Nanobody replacements against a Paenibacillus CBS domain-containing protein

Target, a CBS domain-containing protein from Paenibacillus: MQIIEVMTRQVQTCQTSDPVEKAAKIMEQGNVGAVPIVDQAGRLTGIMTDRDIVLRGVAKNKDLRMTTCEELMTGEVKCCEPHTEIHEAANMLAQHQIRRLPVVDNQGRLVGICAIGDLAVRDIYINESGEALNQISKGSGTIQ

Starting nanobody, numbered sequentially along the chain: EVQLVESGGGLVQAGGSLRLSCVASGITIEDHQLAWYRQPPGNERDWVATIVYDSTYYADSVKGRFTVSRDNAKNTLYLQMNSLEPEDTATYYCWDKDTRIWGQGTLVTVSS

In silico complex, binder last:
Amino acid sequence: MQIIEVMTRQVQTCQTSDPVEKAAKIMEQGNVGAVPIVDQAGRLTGIMTDRDIVLRGVAKNKDLRMTTCEELMTGEVKCCEPHTEIHEAANMLAQHQIRRLPVVDNQGRLVGICAIGDLAVRDIYINESGEALNQISKGSGTIQ
Amino acid sequence: EVQLVESGGGLVQAGGSLRLSCVASGITIEDHQLAWYRQPPGNERDWVATIVYDSTYYADSVKGRFTVSRDNAKNTLYLQMNSLEPEDTATYYCWDKDTRIWGQGTLVTVSS
């Protein structure tokens, strides 16, 4: 099973020239800790994290309405491609201790995002064994 | 109303070629993320190829032999299959990520 089957295509992003305040509002509205940063061609150029905003923005007394995402973002982004197998994607999330994995095409354009929760829910629905149904039937605290 | 309809399957000898079509109706697929899958007789559905924008991806078993493409003017996804092998025998399905809709499938049989 490939990541394209489980990933979310519609991703809220900021452009490199956007104010950091926009990324913070996306985090608040979407209850997420990271926002992908793209250029005008839609290519993934970085990721803005809530940690970036606190340590590089607020702690440095930056005006988040005037500071651009490019100035504060993390430029080295772990990502994968649409054909990445879901178990490989899960390993990448675990290995890098990240909760969201951007998906890019062969030109670096952002085409989706996979959260760790997407893998857990999708694996339950895709798993043809009785294990997923058995967990739900027992009323255990299975990850949604 | 929204449908994906595969065609172009049939019986072909090993080494032959076929071109599958997937015509969309009720939607426009121009910017959609699209894929081909296949289900060999008595087996699970396997991923074959994906197209996202102008980027294409292939399963190792078909790489170099199969080509996925789209024609936006005809609202159609294609799979060109060359150098066919008996192991390529399957029902082939198109899938649209954006609508999560599957086609009904088209049977490809490759005789040895």

All structures and effects on binding here are computed predictions, not measurements.

Mutant 1. T50A with Y57G, both in the binder's CDR2, is predicted to be severely damaging relative to the starting design, our first reference. In the reference, Thr50 only grazes the target's Ile4 and Pro82. Tyr57 lies against target loop residues Glu81, Pro82 and His83 and hydrogen-bonds to the backbone of Asn106. The mutant cannot be placed reliably on the target. Losing the ring is the likelier cause, though the pair does not separate the two changes.

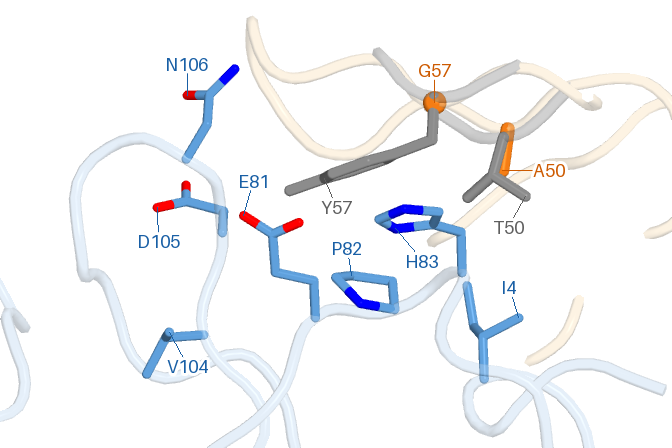
Y57G and T50A overlaid on the reference pose near Ile4, Pro82, His83 and Asn106, with old side chains gray, new ones orange and target residues blue. In every panel, a dashed line is a polar contact in that particular model; the text counts only contacts that most of the models share.

Mutant 2. H32R in CDR1 with Y57K is strongly disfavored by the calculation. His32 makes only marginal contact with the target's Arg9, and an arginine there could bring like charges together. Lysine at 57 might seem a partner for the target's Glu81, but its flexible chain lacks tyrosine's flat packing surface. No dependable pose emerges, and either replacement could be responsible.

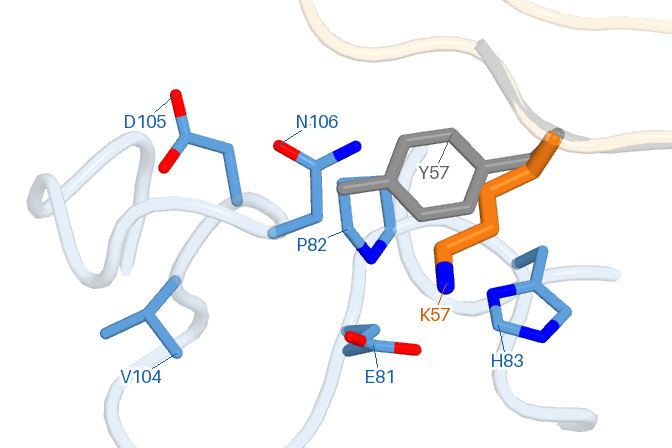
Y57K overlaid on the reference pose beside target Glu81, Pro82, His83 and Asn106.

Mutant 3. With Y53F and D54A in CDR2, computed binding goes down. Tyr53 originally rests on the target's Arg109 and Val111. Asp54 forms a salt bridge with Arg109 and a hydrogen bond with Gln107, despite sitting near the like-charged Asp105. The mutant docks differently, with Phe53 against the target's Gln10 and Ala54 lacking a consistent partner. The lost polar groups may have helped set the original orientation.

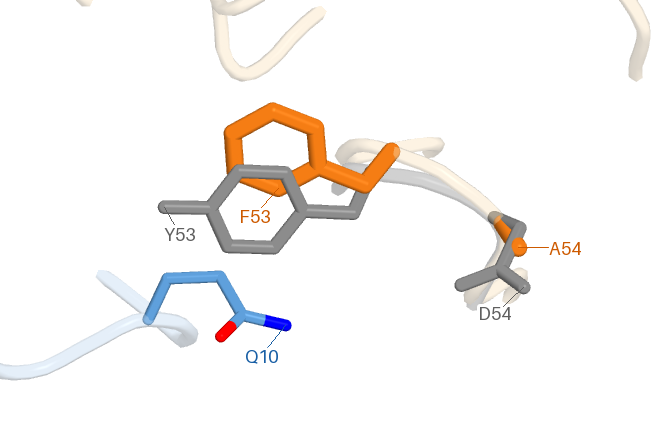
Y53F and D54A near target Gln10, with the reference binder overlaid on the mutant's pose.

Mutant 4. Q33Y in CDR1 with S55A in CDR2 is predicted to weaken binding greatly. Gln33 sits against the target's Ile4 and Arg9 and hydrogen-bonds to the backbone of Val111, while Ser55 hydrogen-bonds to the target's Asp105 and Asn106. The mutant has no trustworthy pose. A rigid ring may fit poorly at 33, and alanine lacks the hydroxyl that serine offers the polar loop.

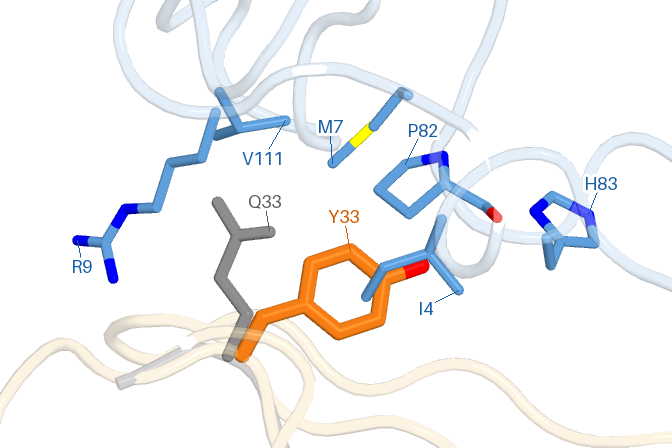
Q33Y overlaid on the reference pose among target Ile4, Met7, Arg9 and Val111.

Mutant 5. K97Q, alone in CDR3, makes computed binding go down sharply. Lys97 packs against the target's Ile4 and Met7 and hydrogen-bonds to the backbone of both. This is where a short target helix ends, and a positive amine suits the carbonyls typically exposed at such a spot. Glutamine is shorter and neutral, which may explain why the complex is no longer placed with confidence.

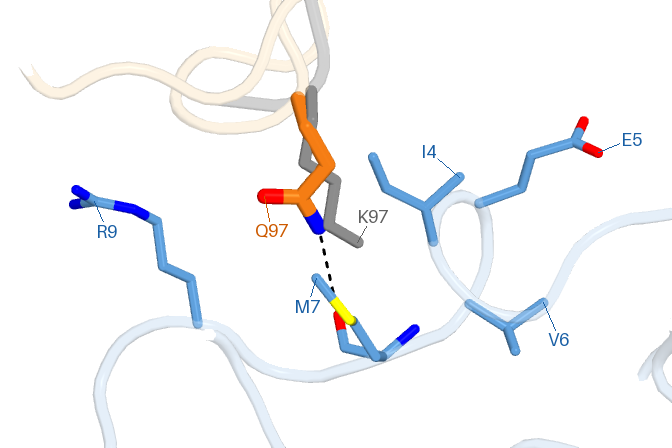
K97Q beside target Ile4, Glu5, Val6, Met7 and Arg9.

Mutant 6. Y57L with the CDR3 replacement D98E is predicted to be highly damaging. Asp98 lies against the target's Arg9 and forms a salt bridge with it. Glutamate keeps the charge but extends its reach, while leucine at 57 keeps hydrophobicity but gives up the ring and hydroxyl. Without a reliable pose, we cannot tell which matters more.

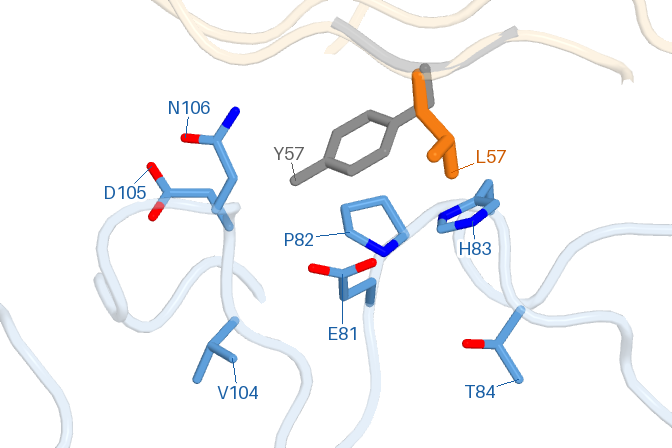
Y57L overlaid on the reference pose near target Glu81, Pro82, His83 and Asn106.

Mutant 7. The calculation heavily disfavors D31W with Q33Y, both in CDR1. Asp31 hydrogen-bonds to the target's Arg9 through its own backbone, a contact tryptophan could keep in principle. However, the pair removes a negative charge near that arginine and adds considerable bulk, and no convincing pose results. Tyr33 is shared with mutant 4, making it a suspect, though it is not tested alone.

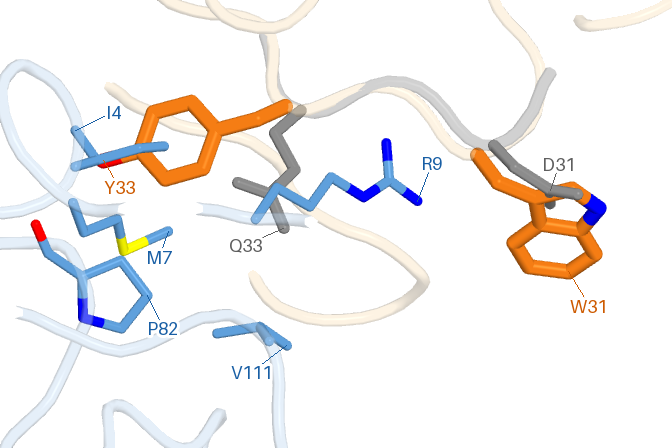
Q33Y and D31W overlaid on the reference pose near target Ile4, Met7, Arg9 and Val111.

Mutant 8. D31R with D98E is predicted to weaken binding substantially. Both original aspartates contact the target's Arg9, and the mutant's placement is uncertain. Arg31 could repel that residue, and the longer Glu98 could misalign the salt bridge, but their contributions remain unresolved.

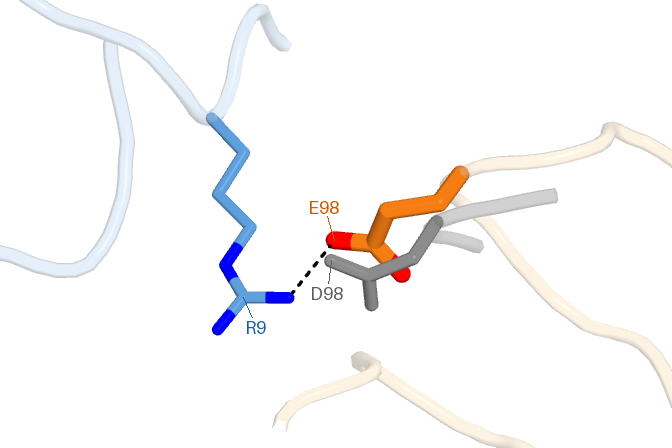
D98E beside target Arg9.

Mutant 9. With Y57V alone, computed binding goes down steeply. Again there is no dependable pose, and this time position 57 is isolated as the cause. Short, branched valine probably cannot span the target from Glu81, Pro82 and His83 across to Asn106 as tyrosine does. The same need for a broad ring would fit the glycine, lysine and leucine mutants.

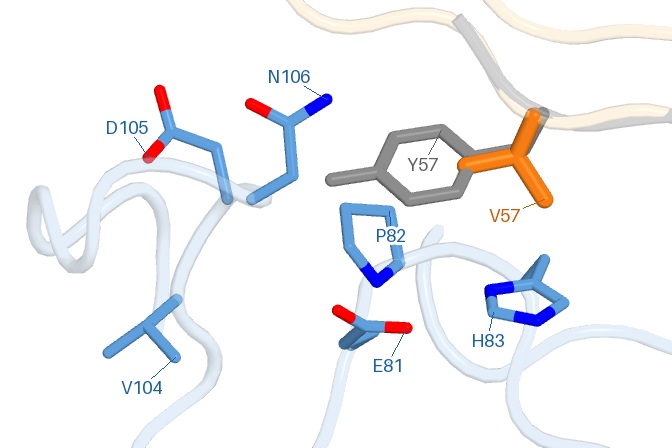
Y57V overlaid on the reference pose facing target Glu81, Pro82, His83 and Asn106.

Mutant 10. D54K with S55L in CDR2 is predicted to be very damaging. Lysine would relieve the repulsion from the target's Asp105, but it puts a positive charge where Asp54 pairs with Arg109. Leucine cannot supply serine's side-chain hydrogen bonds to Asp105 and Asn106. The mutant finds no credible pose, perhaps because both changes disturb the same polar patch.

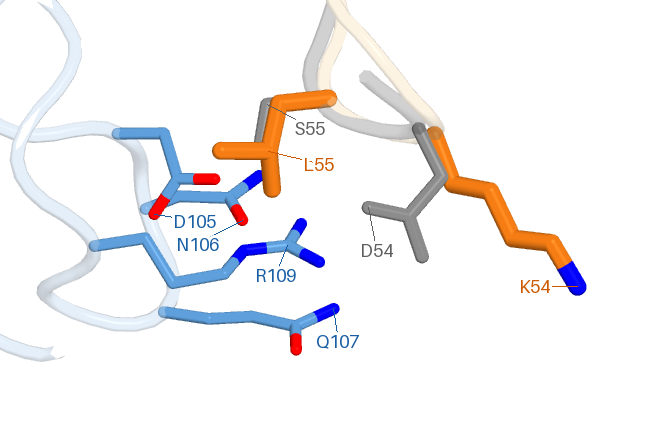
S55L and D54K overlaid on the reference pose near target Asp105, Asn106, Gln107 and Arg109.

Mutant 11. Q33M with Y57W is predicted to strengthen binding. Met33 gives up glutamine's hydrogen bond but packs against the target's Ile4, Met7, Arg9 and Val111, a largely nonpolar surface that should suit a flexible, hydrophobic chain. Trp57 still covers Glu81, Pro82 and His83, extends over Asp105 and Asn106, and hydrogen-bonds to Glu81 and Asn106. Elsewhere, the binder's Tyr53 gains a hydrogen bond to Arg9, while Ser55 loses its bond to Asp105. Broader packing plausibly explains the gain, although neither replacement can claim it alone. Both are carried forward in the new reference.

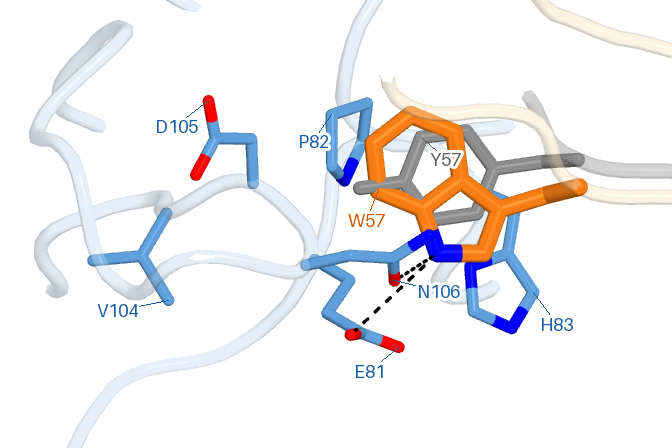
Y57W among target Glu81, Pro82, His83, Asp105 and Asn106.

Mutant 12. K97Q, now on the Met33 and Trp57 background, is disfavored by the calculation. Gln97 keeps the hydrogen bonds to the backbone of the target's Ile4 and Met7 but no longer packs on Met7. The binder's Arg100 also picks up bonds to the backbone of Glu5 and Met7, yet these do not make up the difference. As in mutant 5, lysine's length and charge seem to matter, and Lys97 stays.

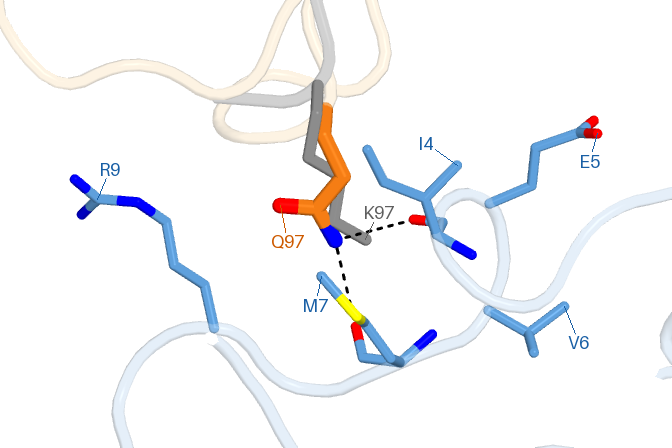
K97Q next to target Ile4, Glu5, Val6 and Met7.

Mutant 13. T50A on its own is predicted to be advantageous. Threonine only brushes the target's Ile4 and Pro82, and alanine brushes just Ile4. The binder's Met33 also loses its packing on Ile4, so the contacts do not explain the gain. One possibility is that a hydroxyl is unwelcome in this nonpolar spot. The result also points toward Y57G as the problem in mutant 1, though the backgrounds differ. Ala50 joins the reference.

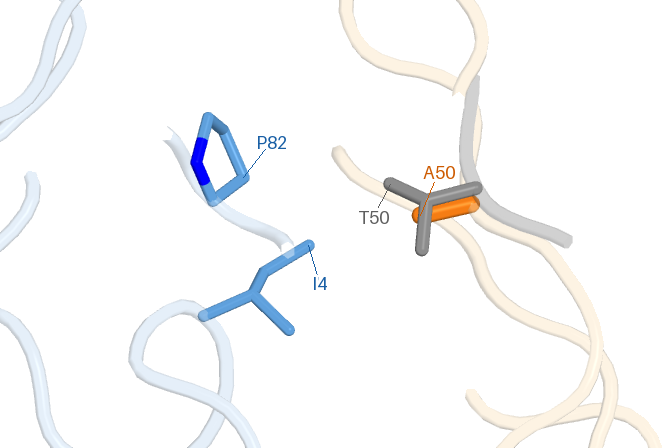
T50A near target Ile4 and Pro82.

Mutant 14. With D31E and A50I, computed binding goes up. Glu31 preserves both the negative charge and the backbone hydrogen bond to the target's Arg9. Ile50 packs against the target's Ile4, Pro82 and His83, filling space that alanine leaves open without bringing back a hydroxyl. That makes Ile50 the more plausible contributor, but it is not isolated. This mutant becomes the reference.

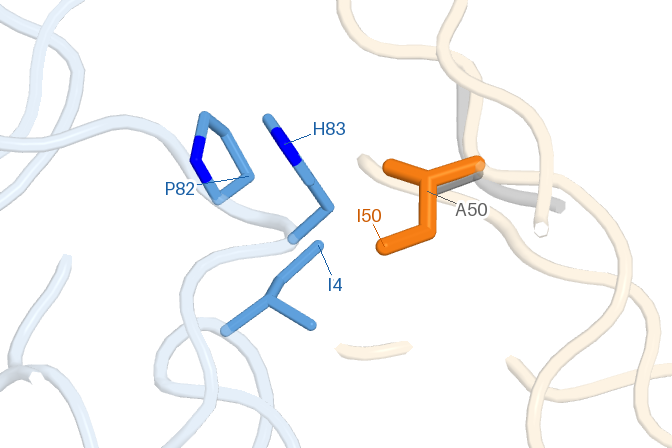
A50I beside target Ile4, Pro82 and His83.

Mutant 15. V52A with S55Q in CDR2 is predicted to weaken binding. Val52 rests on the target's strand residue Val111, whereas Ala52 has no stable contact. Gln55 keeps serine's contacts with Asn106, adds a further hydrogen bond to it and packs on Asp105. The binder's Met33 gains packing on Ile4 and Pro82, but Tyr53 loses its bond to Arg9 and Trp57 its packing on Glu81. These losses apparently outweigh the additions, and neither replacement is kept.

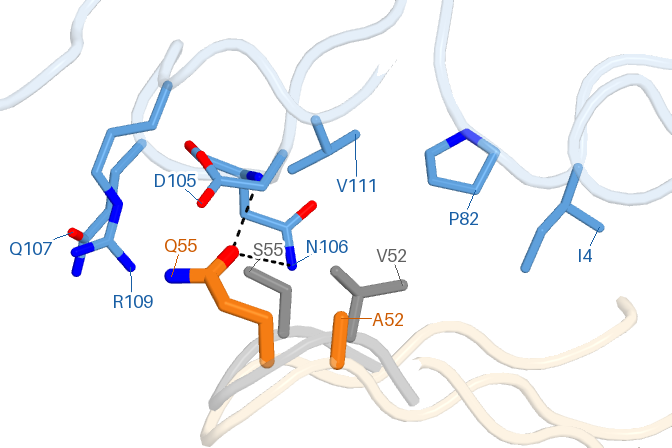
S55Q and V52A near target Asp105, Asn106 and Val111.

The best design overall is mutant 14, which carries D31E, Q33M, T50I and Y57W relative to the start. It is predicted to bind far better than the starting nanobody, with a confidently modelled interface.

Final sequence: EVQLVESGGGLVQAGGSLRLSCVASGITIEEHMLAWYRQPPGNERDWVAIIVYDSTWYADSVKGRFTVSRDNAKNTLYLQMNSLEPEDTATYYCWDKDTRIWGQGTLVTVSS

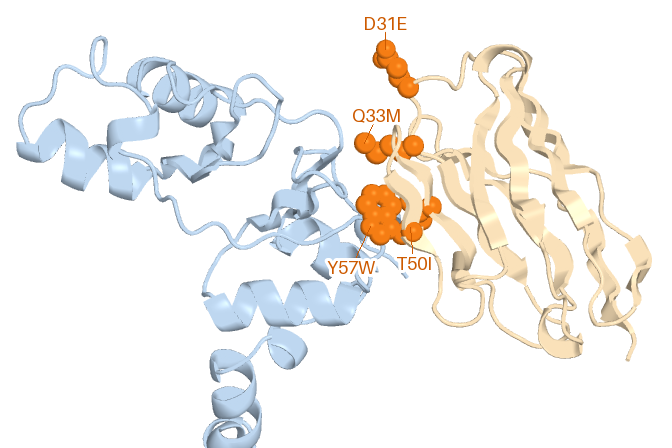
The final complex, with the target pale blue, the binder pale orange and side chains that differ from the start as orange spheres.

For this target, the predictions favor a large aromatic residue at binder position 57, spanning the target's Glu81 to His83 and Asp105 to Asn106. They favor nonpolar side chains beside it: Met33 against Met7, Arg9 and Val111, Ile50 against Ile4, Pro82 and His83, and Val52 against Val111. Lys97 is preferred for the backbone of Ile4 and Met7. The target's Arg9 is served by the Asp98 salt bridge, Tyr53 and the backbone of an acidic residue at 31, while small, polar Ser55 meets Asn106. The binder's Tyr37, Trp47 and Trp95 contact the target's Glu5, Gln2, His83 and Ile4, but their importance is untested.

The clearest replacements to avoid, according to the predictions, are valine at 57 and glutamine at 97. Evidence from paired changes also cautions against other nonaromatic residues at 57, tyrosine at 33, bulky aromatic or positive residues at 31, shrinking Val52, lengthening Asp98, and altering the polar stretch from Tyr53 to Ser55.